# Fitting a helical minibinder to chloroplast outer envelope pore protein 21

A surface made of β-strands poses an awkward chemical problem for a helical binder. Leucines and aromatic rings have to be covered by side chains of matching shape, while nearby charges and free backbone groups need polar partners to replace the water they lose. The site studied here, on chloroplast outer envelope pore protein 21, presented both demands.

Target sequence: METSLRLGGDSKTLRIHAKEKLRLGPKPFCRFPPPFAHGEIDTCAGAPSYLALLIRQFYPRLSANVDVGVQLDKGGDINYSLRGKKALSITSNGLVGINIKGRLVTDKEFMPGKKSSAVELSWSILNFQKDQDVRIKVGYELFDKVPYLQIRENNWTLNTHMNGKWNVRFDL

Starting binder sequence: DRRKREIKAIIIRAAIEMQALLEEAPRKGYSREELEKIMNRLIDRVLNYLERKGVPPSSRRKAQRPLGIFAFILIWQFAEDR

A model of the two together, with the target as the first chain:
Amino acid sequence: METSLRLGGDSKTLRIHAKEKLRLGPKPFCRFPPPFAHGEIDTCAGAPSYLALLIRQFYPRLSANVDVGVQLDKGGDINYSLRGKKALSITSNGLVGINIKGRLVTDKEFMPGKKSSAVELSWSILNFQKDQDVRIKVGYELFDKVPYLQIRENNWTLNTHMNGKWNVRFDL
Amino acid sequence: DRRKREIKAIIIRAAIEMQALLEEAPRKGYSREELEKIMNRLIDRVLNYLERKGVPPSSRRKAQRPLGIFAFILIWQFAEDR
Repeated sequence: METSLRLGGDSKTLRIHAKEKLRLGPKPFCRFPPPFAHGEIDTCAGAPSYLALLIRQFYPRLSANVDVGVQLDKGGDINYSLRGKKALSITSNGLVGINIKGRLVTDKEFMPGKKSSAVELSWSILNFQKDQDVRIKVGYELFDKVPYLQIRENNWTLNTHMNGKWNVRFDL
Repeated sequence: DRRKREIKAIIIRAAIEMQALLEEAPRKGYSREELEKIMNRLIDRVLNYLERKGVPPSSRRKAQRPLGIFAFILIWQFAEDR
């Protein structure tokens, strides 16, 4: 189980995020990729903020992936999600590249809801100092027209947006 | 790996306590400075516990950093709301 502490974004409270890959059996008979479950607990409320189940299909030849998932929100609402990402390497070592991302969310009746799309530059710096890996992403969310910055140092991730929103994550 | 899971649990419990202290602060009338002292004492208790358990200084600093930064952000948000 992968866990993280999170603060910021839509909530001022400290949150605990958890993710677990689900094994469907002891043998690889399943033709689908294994799903993973994830969710968040708000430490103020002591209850889950959401629970979600997601399947991610990788397409290595295309440097792309597609995620399909379902999420149960705090109020009991069910939402479906479709996400896609395509990576374009700029350098031969793969440390600098461009990502093109998209996300579509629908309700349980498949009515279109939120849409987002972004283009981002990603720059990975391995062993910046001893045992310190850094990744910087600079991007633009196309529907909201908001530039954003992500900085990751080892277990820390900082996201900041030009609309004033930010969040911090620490992977445990 | 047992030690790593134990350290994770201690950090999670400390984070939950930090949030509880922050929620109590308005009701008890804590100033920013009083809340800061209480948060620092919590972090010190965690670090002293880890030291008694034989956790090396590098691993203790890996616990201190997230607790310190999250405490700072929580205190900053508390001061902004006043």

Every structure and binding outcome described here was computed, and none was measured.

The 82-residue starting binder met the target with its first and third helices. From helix 1, Lys8, Ile11 and Ile12 gathered around target Leu172, while Gln19 reached the backbone of target Leu14. From helix 3, Pro66, Ile69, Phe70, Ile73 and Leu74 covered hydrophobic strand residues, and Gln77 and Asp81 met target Lys12.

At each step, a script mutated the template, meaning the best design so far, and the variant was compared with that template.

## Step 1: Q19R

In this step, Q19R was predicted to render the binder far less sticky toward the target. Gln19 had hydrogen-bonded to the backbone of target Leu14 and rested against target Thr13, Thr43 and Cys44. Arginine reached the backbone of target Lys12 instead, and binder Ala15, Ile16 and Glu23 lost contacts. The longer, charged side chain probably unseated this part of helix 1, at a cost that new packing elsewhere did not repay. The starting design remained the template.

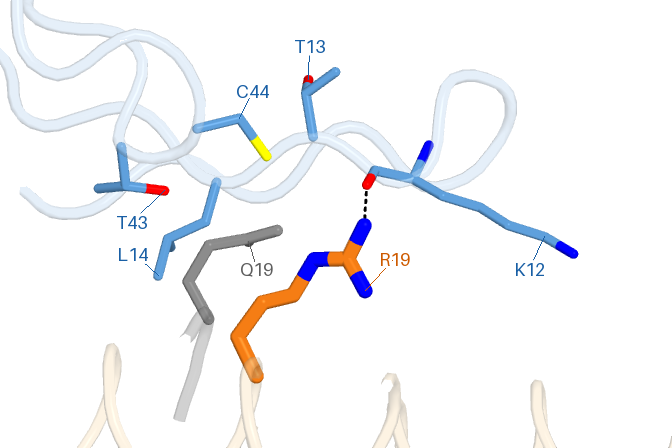
Q19R is shown near target Lys12, Thr13, Leu14, Thr43 and Cys44, with the old side chain gray, the new one orange and target residues blue. Here and below, any dashes link polar atoms that lie close in one sampled model; only those that persist from model to model count as bonds in the text.

## Step 2: K8E+Q77E

The K8E+Q77E variant lost predicted affinity. Binder Glu8 still lay against target Leu172, but Glu77 gave up glutamine's hydrogen bond to the backbone of target Lys12. Glutamate lacks an amide donor, which may explain that loss, although neither mutation was tested alone. Both were dropped.

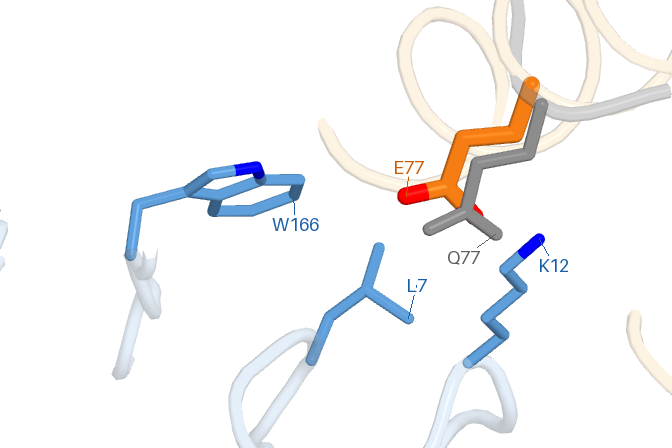
Q77E is shown with target Leu7, Lys12 and Trp166.

## Step 3: P66S+F70Y

For P66S+F70Y, the computed binding verdict was strongly unfavorable. Binder Pro66 had rested on target Trp156 and Phe170, and binder Phe70 had nestled among those rings and target Leu5, Leu7, Leu14 and Val168. The variant could not be placed reliably on the target. Adding hydroxyl groups to this oily patch was a plausible cause, and the pair was discarded.

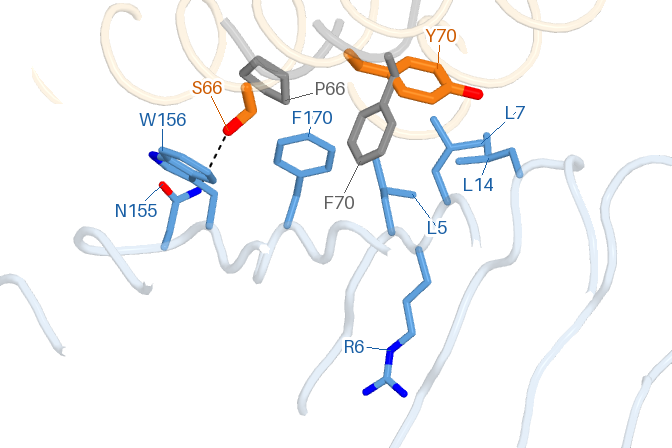
P66S+F70Y is shown with target residues including Leu5, Leu7, Leu14, Trp156 and Phe170.

## Step 4: P66V

P66V made the modelled binder much less sticky. Valine kept the contact with target Phe170 but lost target Trp156, and binder Ile11, Ala15 and Ile16 also lost packing. Hydrophobicity alone was apparently insufficient: proline's compact ring may have fitted the aromatic surface better, or shaped helix 3 in a useful way. Pro66 stayed.

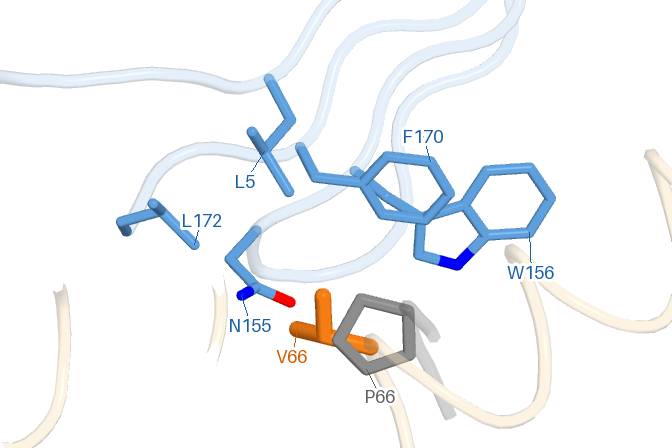
P66V is shown with target Leu5, Asn155, Trp156, Phe170 and Leu172.

## Step 5: R3F

The R3F variant gained predicted affinity. Position 3 lay in the binder's N-terminal loop, where neither the charged arginine nor the aromatic phenylalanine held a consistent contact with the target. The contacts therefore did not explain the gain. This variant became the template.

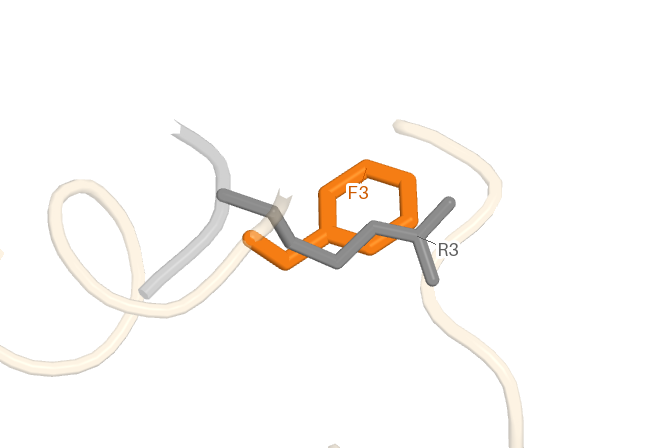
R3F is shown with no target residue close enough to draw.

## Step 6: R65E+F70Y

For R65E+F70Y, the predicted verdict was strongly unfavorable. Binder position 65 only grazed target Trp156, before and after. Binder Tyr70 formed a hydrogen bond to the backbone of target Leu5, but lost phenylalanine's packing against target Leu7, Val168 and Phe170. Satisfying the hydroxyl may have drawn the ring out of its seat, so that a new hydrogen bond came at the expense of fit. A contribution from R65E could not be excluded, and neither mutation was kept.

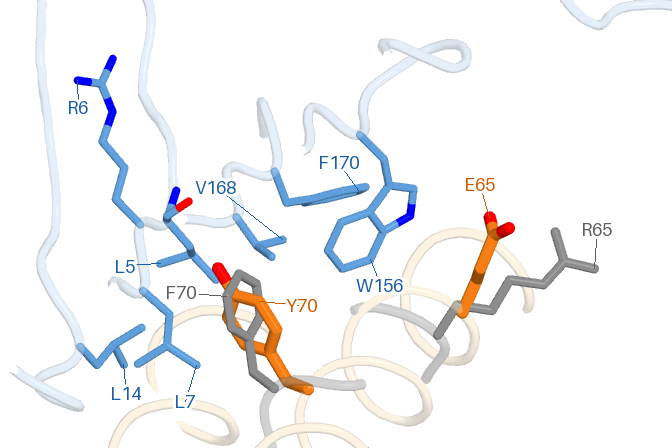
R65E+F70Y is shown with target residues including Leu5, Leu7, Trp156, Val168 and Phe170.

## Step 7: L74M

L74M left the modelled binder about as sticky as before. Leu74 in helix 3 had leaned on target Leu7, whereas methionine only brushed target Leu7 and Leu14. Other contacts were both gained and lost, suggesting that the interface could adjust to a flexible hydrophobic replacement. The template kept leucine.

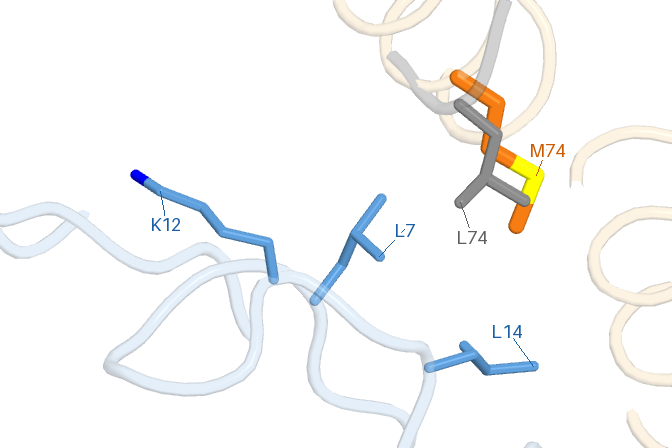
L74M is shown with target Leu7, Lys12 and Leu14.

## Step 8: K8N

The K8N variant roughly kept its predicted affinity. Asparagine lay against target Leu172 as lysine had, so a positive charge seemed unnecessary at this helix 1 position. With no clear gain, the mutation was not carried forward.

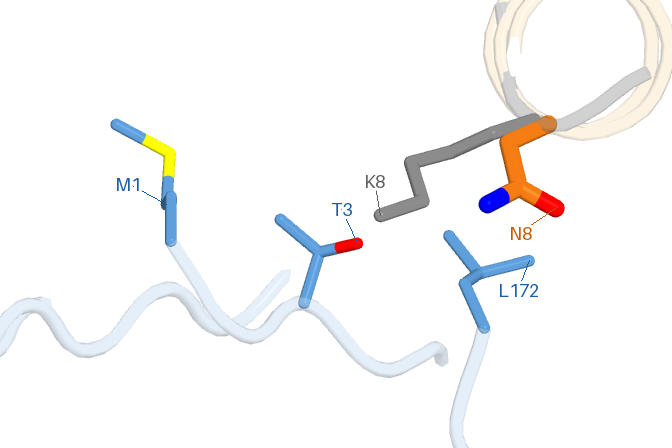
K8N is shown with target Met1, Thr3 and Leu172.

## Step 9: K8I+K62A

The computed verdict on K8I+K62A was strongly unfavorable. Binder Ile8 still touched target Leu172, and alanine at position 62 in helix 3 removed only a glancing contact with target Phe170. These small changes did not account for so large a drop, and the blame could not be assigned to either mutation. The template was unchanged.

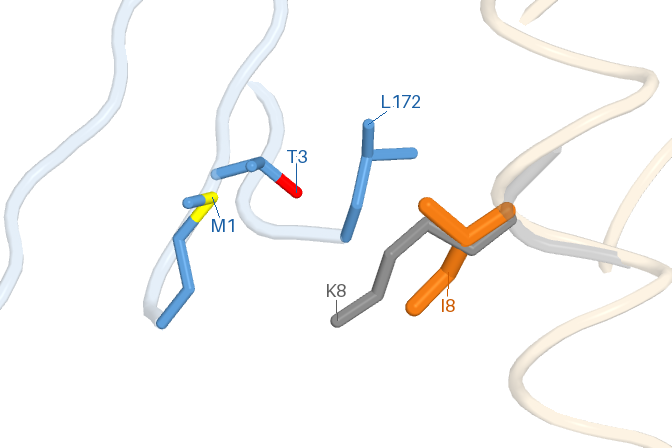
K8I is shown with target Met1, Thr3 and Leu172.

## Step 10: F70I

F70I was predicted to render the binder far less sticky. Isoleucine reached target Leu7 and Phe170, but no longer target Leu5, Leu14, Trp156 or Val168. A new salt bridge between binder Arg65 and target Glu153 did not compensate. This single mutation suggested that the patch needed the breadth of a flat ring, which a shorter, branched side chain could not supply. Phe70 stayed.

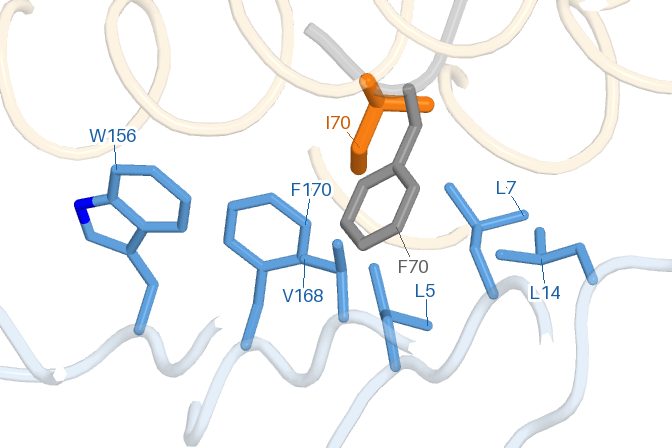
F70I is shown with target Leu5, Leu7, Leu14, Trp156, Val168 and Phe170.

## Step 11: I11L+D81L

The I11L+D81L variant lost predicted affinity. Binder Leu11 preserved the contact with target Leu172, but Leu81 in helix 3 could not replace aspartate's salt bridge to target Lys12. The missing charge pair was the likelier cause, though it was not isolated. Both mutations were set aside.

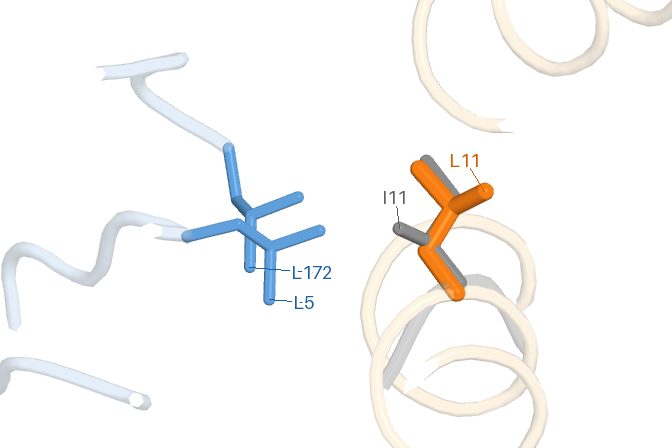
I11L is shown with target Leu5 and Leu172.

## Step 12: K8F

For K8F, the predicted binding verdict was strongly unfavorable. Binder Lys8 had lain beside target Leu172, but with phenylalanine no dependable arrangement of the complex emerged. Since asparagine had been tolerated, the ring's bulk or hydrophobicity was a more plausible problem than the lost charge. Lysine was retained.

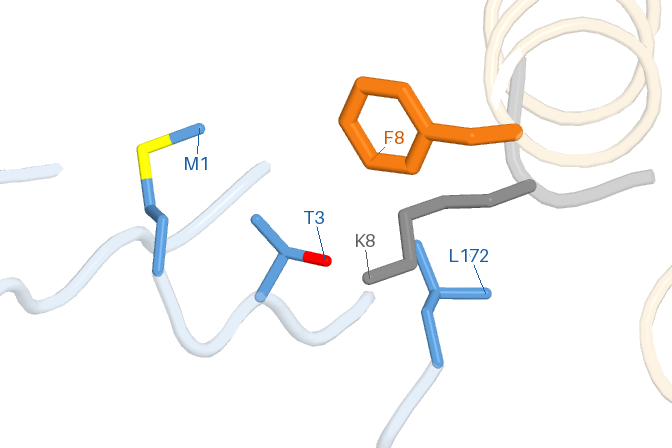
K8F is shown with target Met1, Thr3 and Leu172.

## Step 13: I11V+I73N

I11V+I73N made the modelled binder much less sticky. Binder Ile11 had touched target Leu172, and binder Ile73 had covered target Leu7. The variant's placement was too uncertain to read new contacts. Shortening one hydrophobic side chain and making the other polar could have weakened the hold of both helices. Neither mutation was kept.

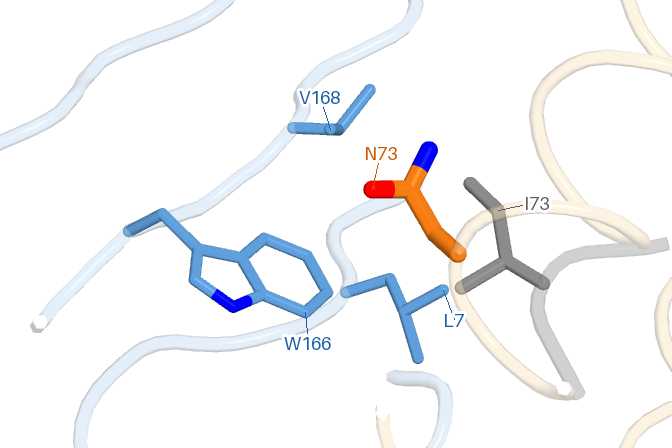
I73N is shown with target Leu7, Trp166 and Val168.

## Step 14: K8A+I16L

The K8A+I16L variant lost computed affinity. The short Ala8 of the binder scarcely reached target Leu172, and binder position 16 shifted its packing from target Ile16 to target Thr43. Either change might have loosened helix 1. The template stood.

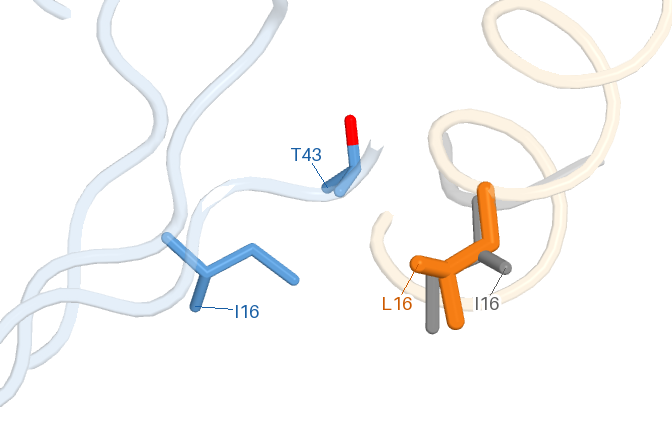
I16L in the binder is shown with target Ile16 and Thr43.

## Step 15: Q19L+F70V

The predicted verdict on Q19L+F70V was strongly unfavorable, and no reliable binding geometry was found. Leucine's side chain could not reproduce the hydrogen bond from binder Gln19 to target Leu14, and valine offered much less surface to the target's hydrophobic strands than binder Phe70 had. Both concerns agreed with the earlier single mutations at these positions, but their shares were unknown. The pair was dropped.

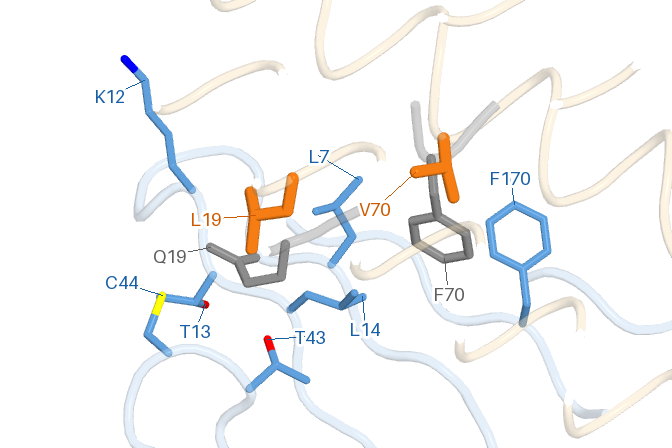
Q19L+F70V is shown with target residues including Leu7, Thr13, Leu14, Thr43, Cys44 and Phe170.

## Step 16: K37R

K37R rendered the binder no more or less sticky in the prediction. This helix 2 position made no lasting target contact with either side chain, and the exchange preserved its positive charge, so the result was unsurprising. The template kept Lys37.

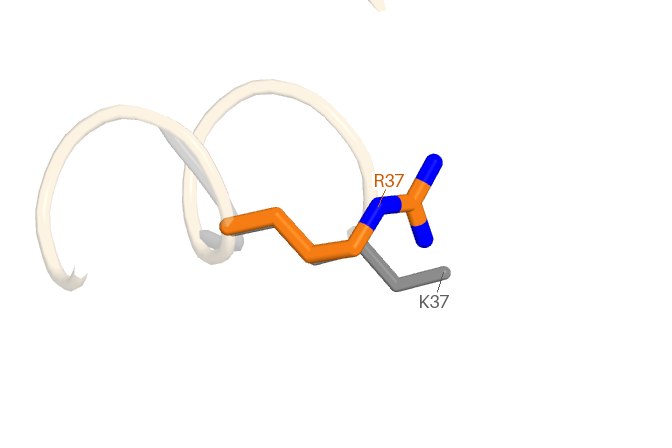
K37R is shown with no target residue close enough to draw.

## Step 17: P56S+I69V

The P56S+I69V variant gained predicted affinity. Binder position 56, in a loop, had no persistent target contact before or after, and Val69 in helix 3 rested on target Trp156 as isoleucine had. The new contacts appeared at the binder's N-terminus: Asp1 made a backbone hydrogen bond to target Asn155, Arg2 met target Leu172, and Phe3 settled against target Phe170. A more flexible loop or a smaller side chain at position 69 may have let the binder shift enough to engage them. Both mutations entered the template, and neither could be credited alone.

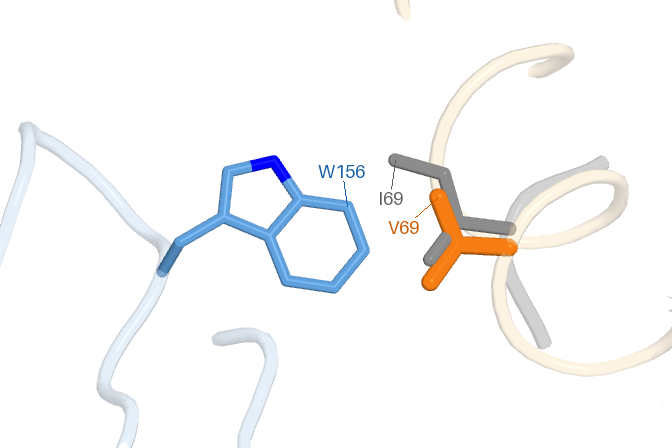
I69V is shown with target Trp156.

## Step 18: R65E+G68E

For R65E+G68E, the computed binding verdict was neutral. In helix 3, Glu65 hydrogen-bonded to and lay against target Trp156, which arginine had only grazed, while position 68 still had no regular target partner. The cost of stripping water from a carboxylate may have offset the new bond. The tolerance of R65E here also pointed toward F70Y as the main problem in step 6. The template was unchanged.

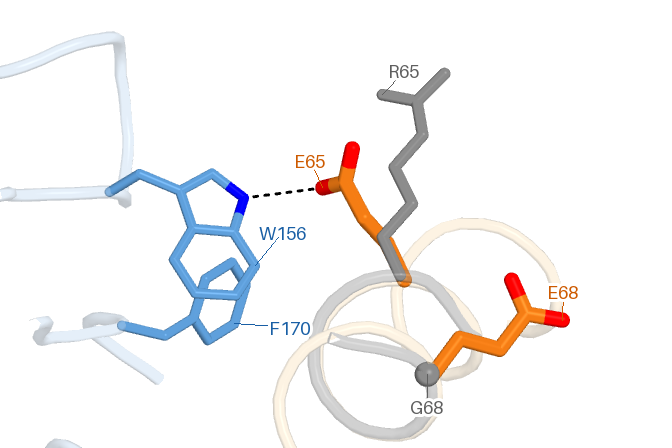
R65E+G68E is shown with target Trp156 and Phe170.

## The resulting design: R3F+P56S+I69V

The best design carried R3F+P56S+I69V. It was predicted to bind far better than the starting design, and its interface was modelled with confidence. Binder Phe3 lay against target Phe170 and Leu172, and its backbone hydrogen-bonded to that of Leu172. Binder Lys8 also reached target Thr3 and the backbone of target Met1.

Final binder sequence: DRFKREIKAIIIRAAIEMQALLEEAPRKGYSREELEKIMNRLIDRVLNYLERKGVSPSSRRKAQRPLGVFAFILIWQFAEDR

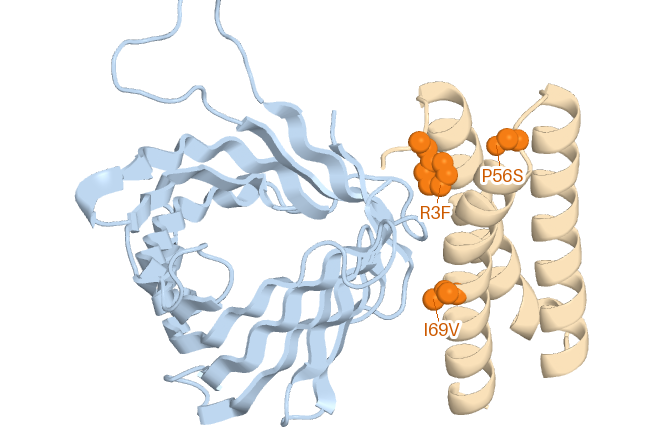
The whole final complex is shown with the target pale blue, the binder pale orange and the side chains that differ from the start as orange spheres.

## What this target wanted from a binder

The predictions favored a closely fitted hydrophobic face on binder helix 3. Phe70 spanned the target's leucines and aromatic rings, and every variant with tyrosine, isoleucine or valine there fared far worse. Beside it, position 66 did much better with proline than with valine. Aliphatic side chains at 69, 73 and 74 completed the face, with valine accepted at 69 and methionine at 74.

Around that face, the predictions favored specific polar partners: binder Gln19 for the backbone of target Leu14, and binder Gln77 and Asp81 for target Lys12, although the evidence for the latter two came from paired mutations. Near target Leu172, the best design kept Ile11 and Ile12, used lysine at position 8 (where asparagine also served), and brought in an N-terminal loop bearing Phe3.

The models argued against phenylalanine at binder position 8, arginine at 19, and new polar groups within the hydrophobic face. They also gave no reward to a new hydrogen bond or salt bridge that came with lost packing around position 70.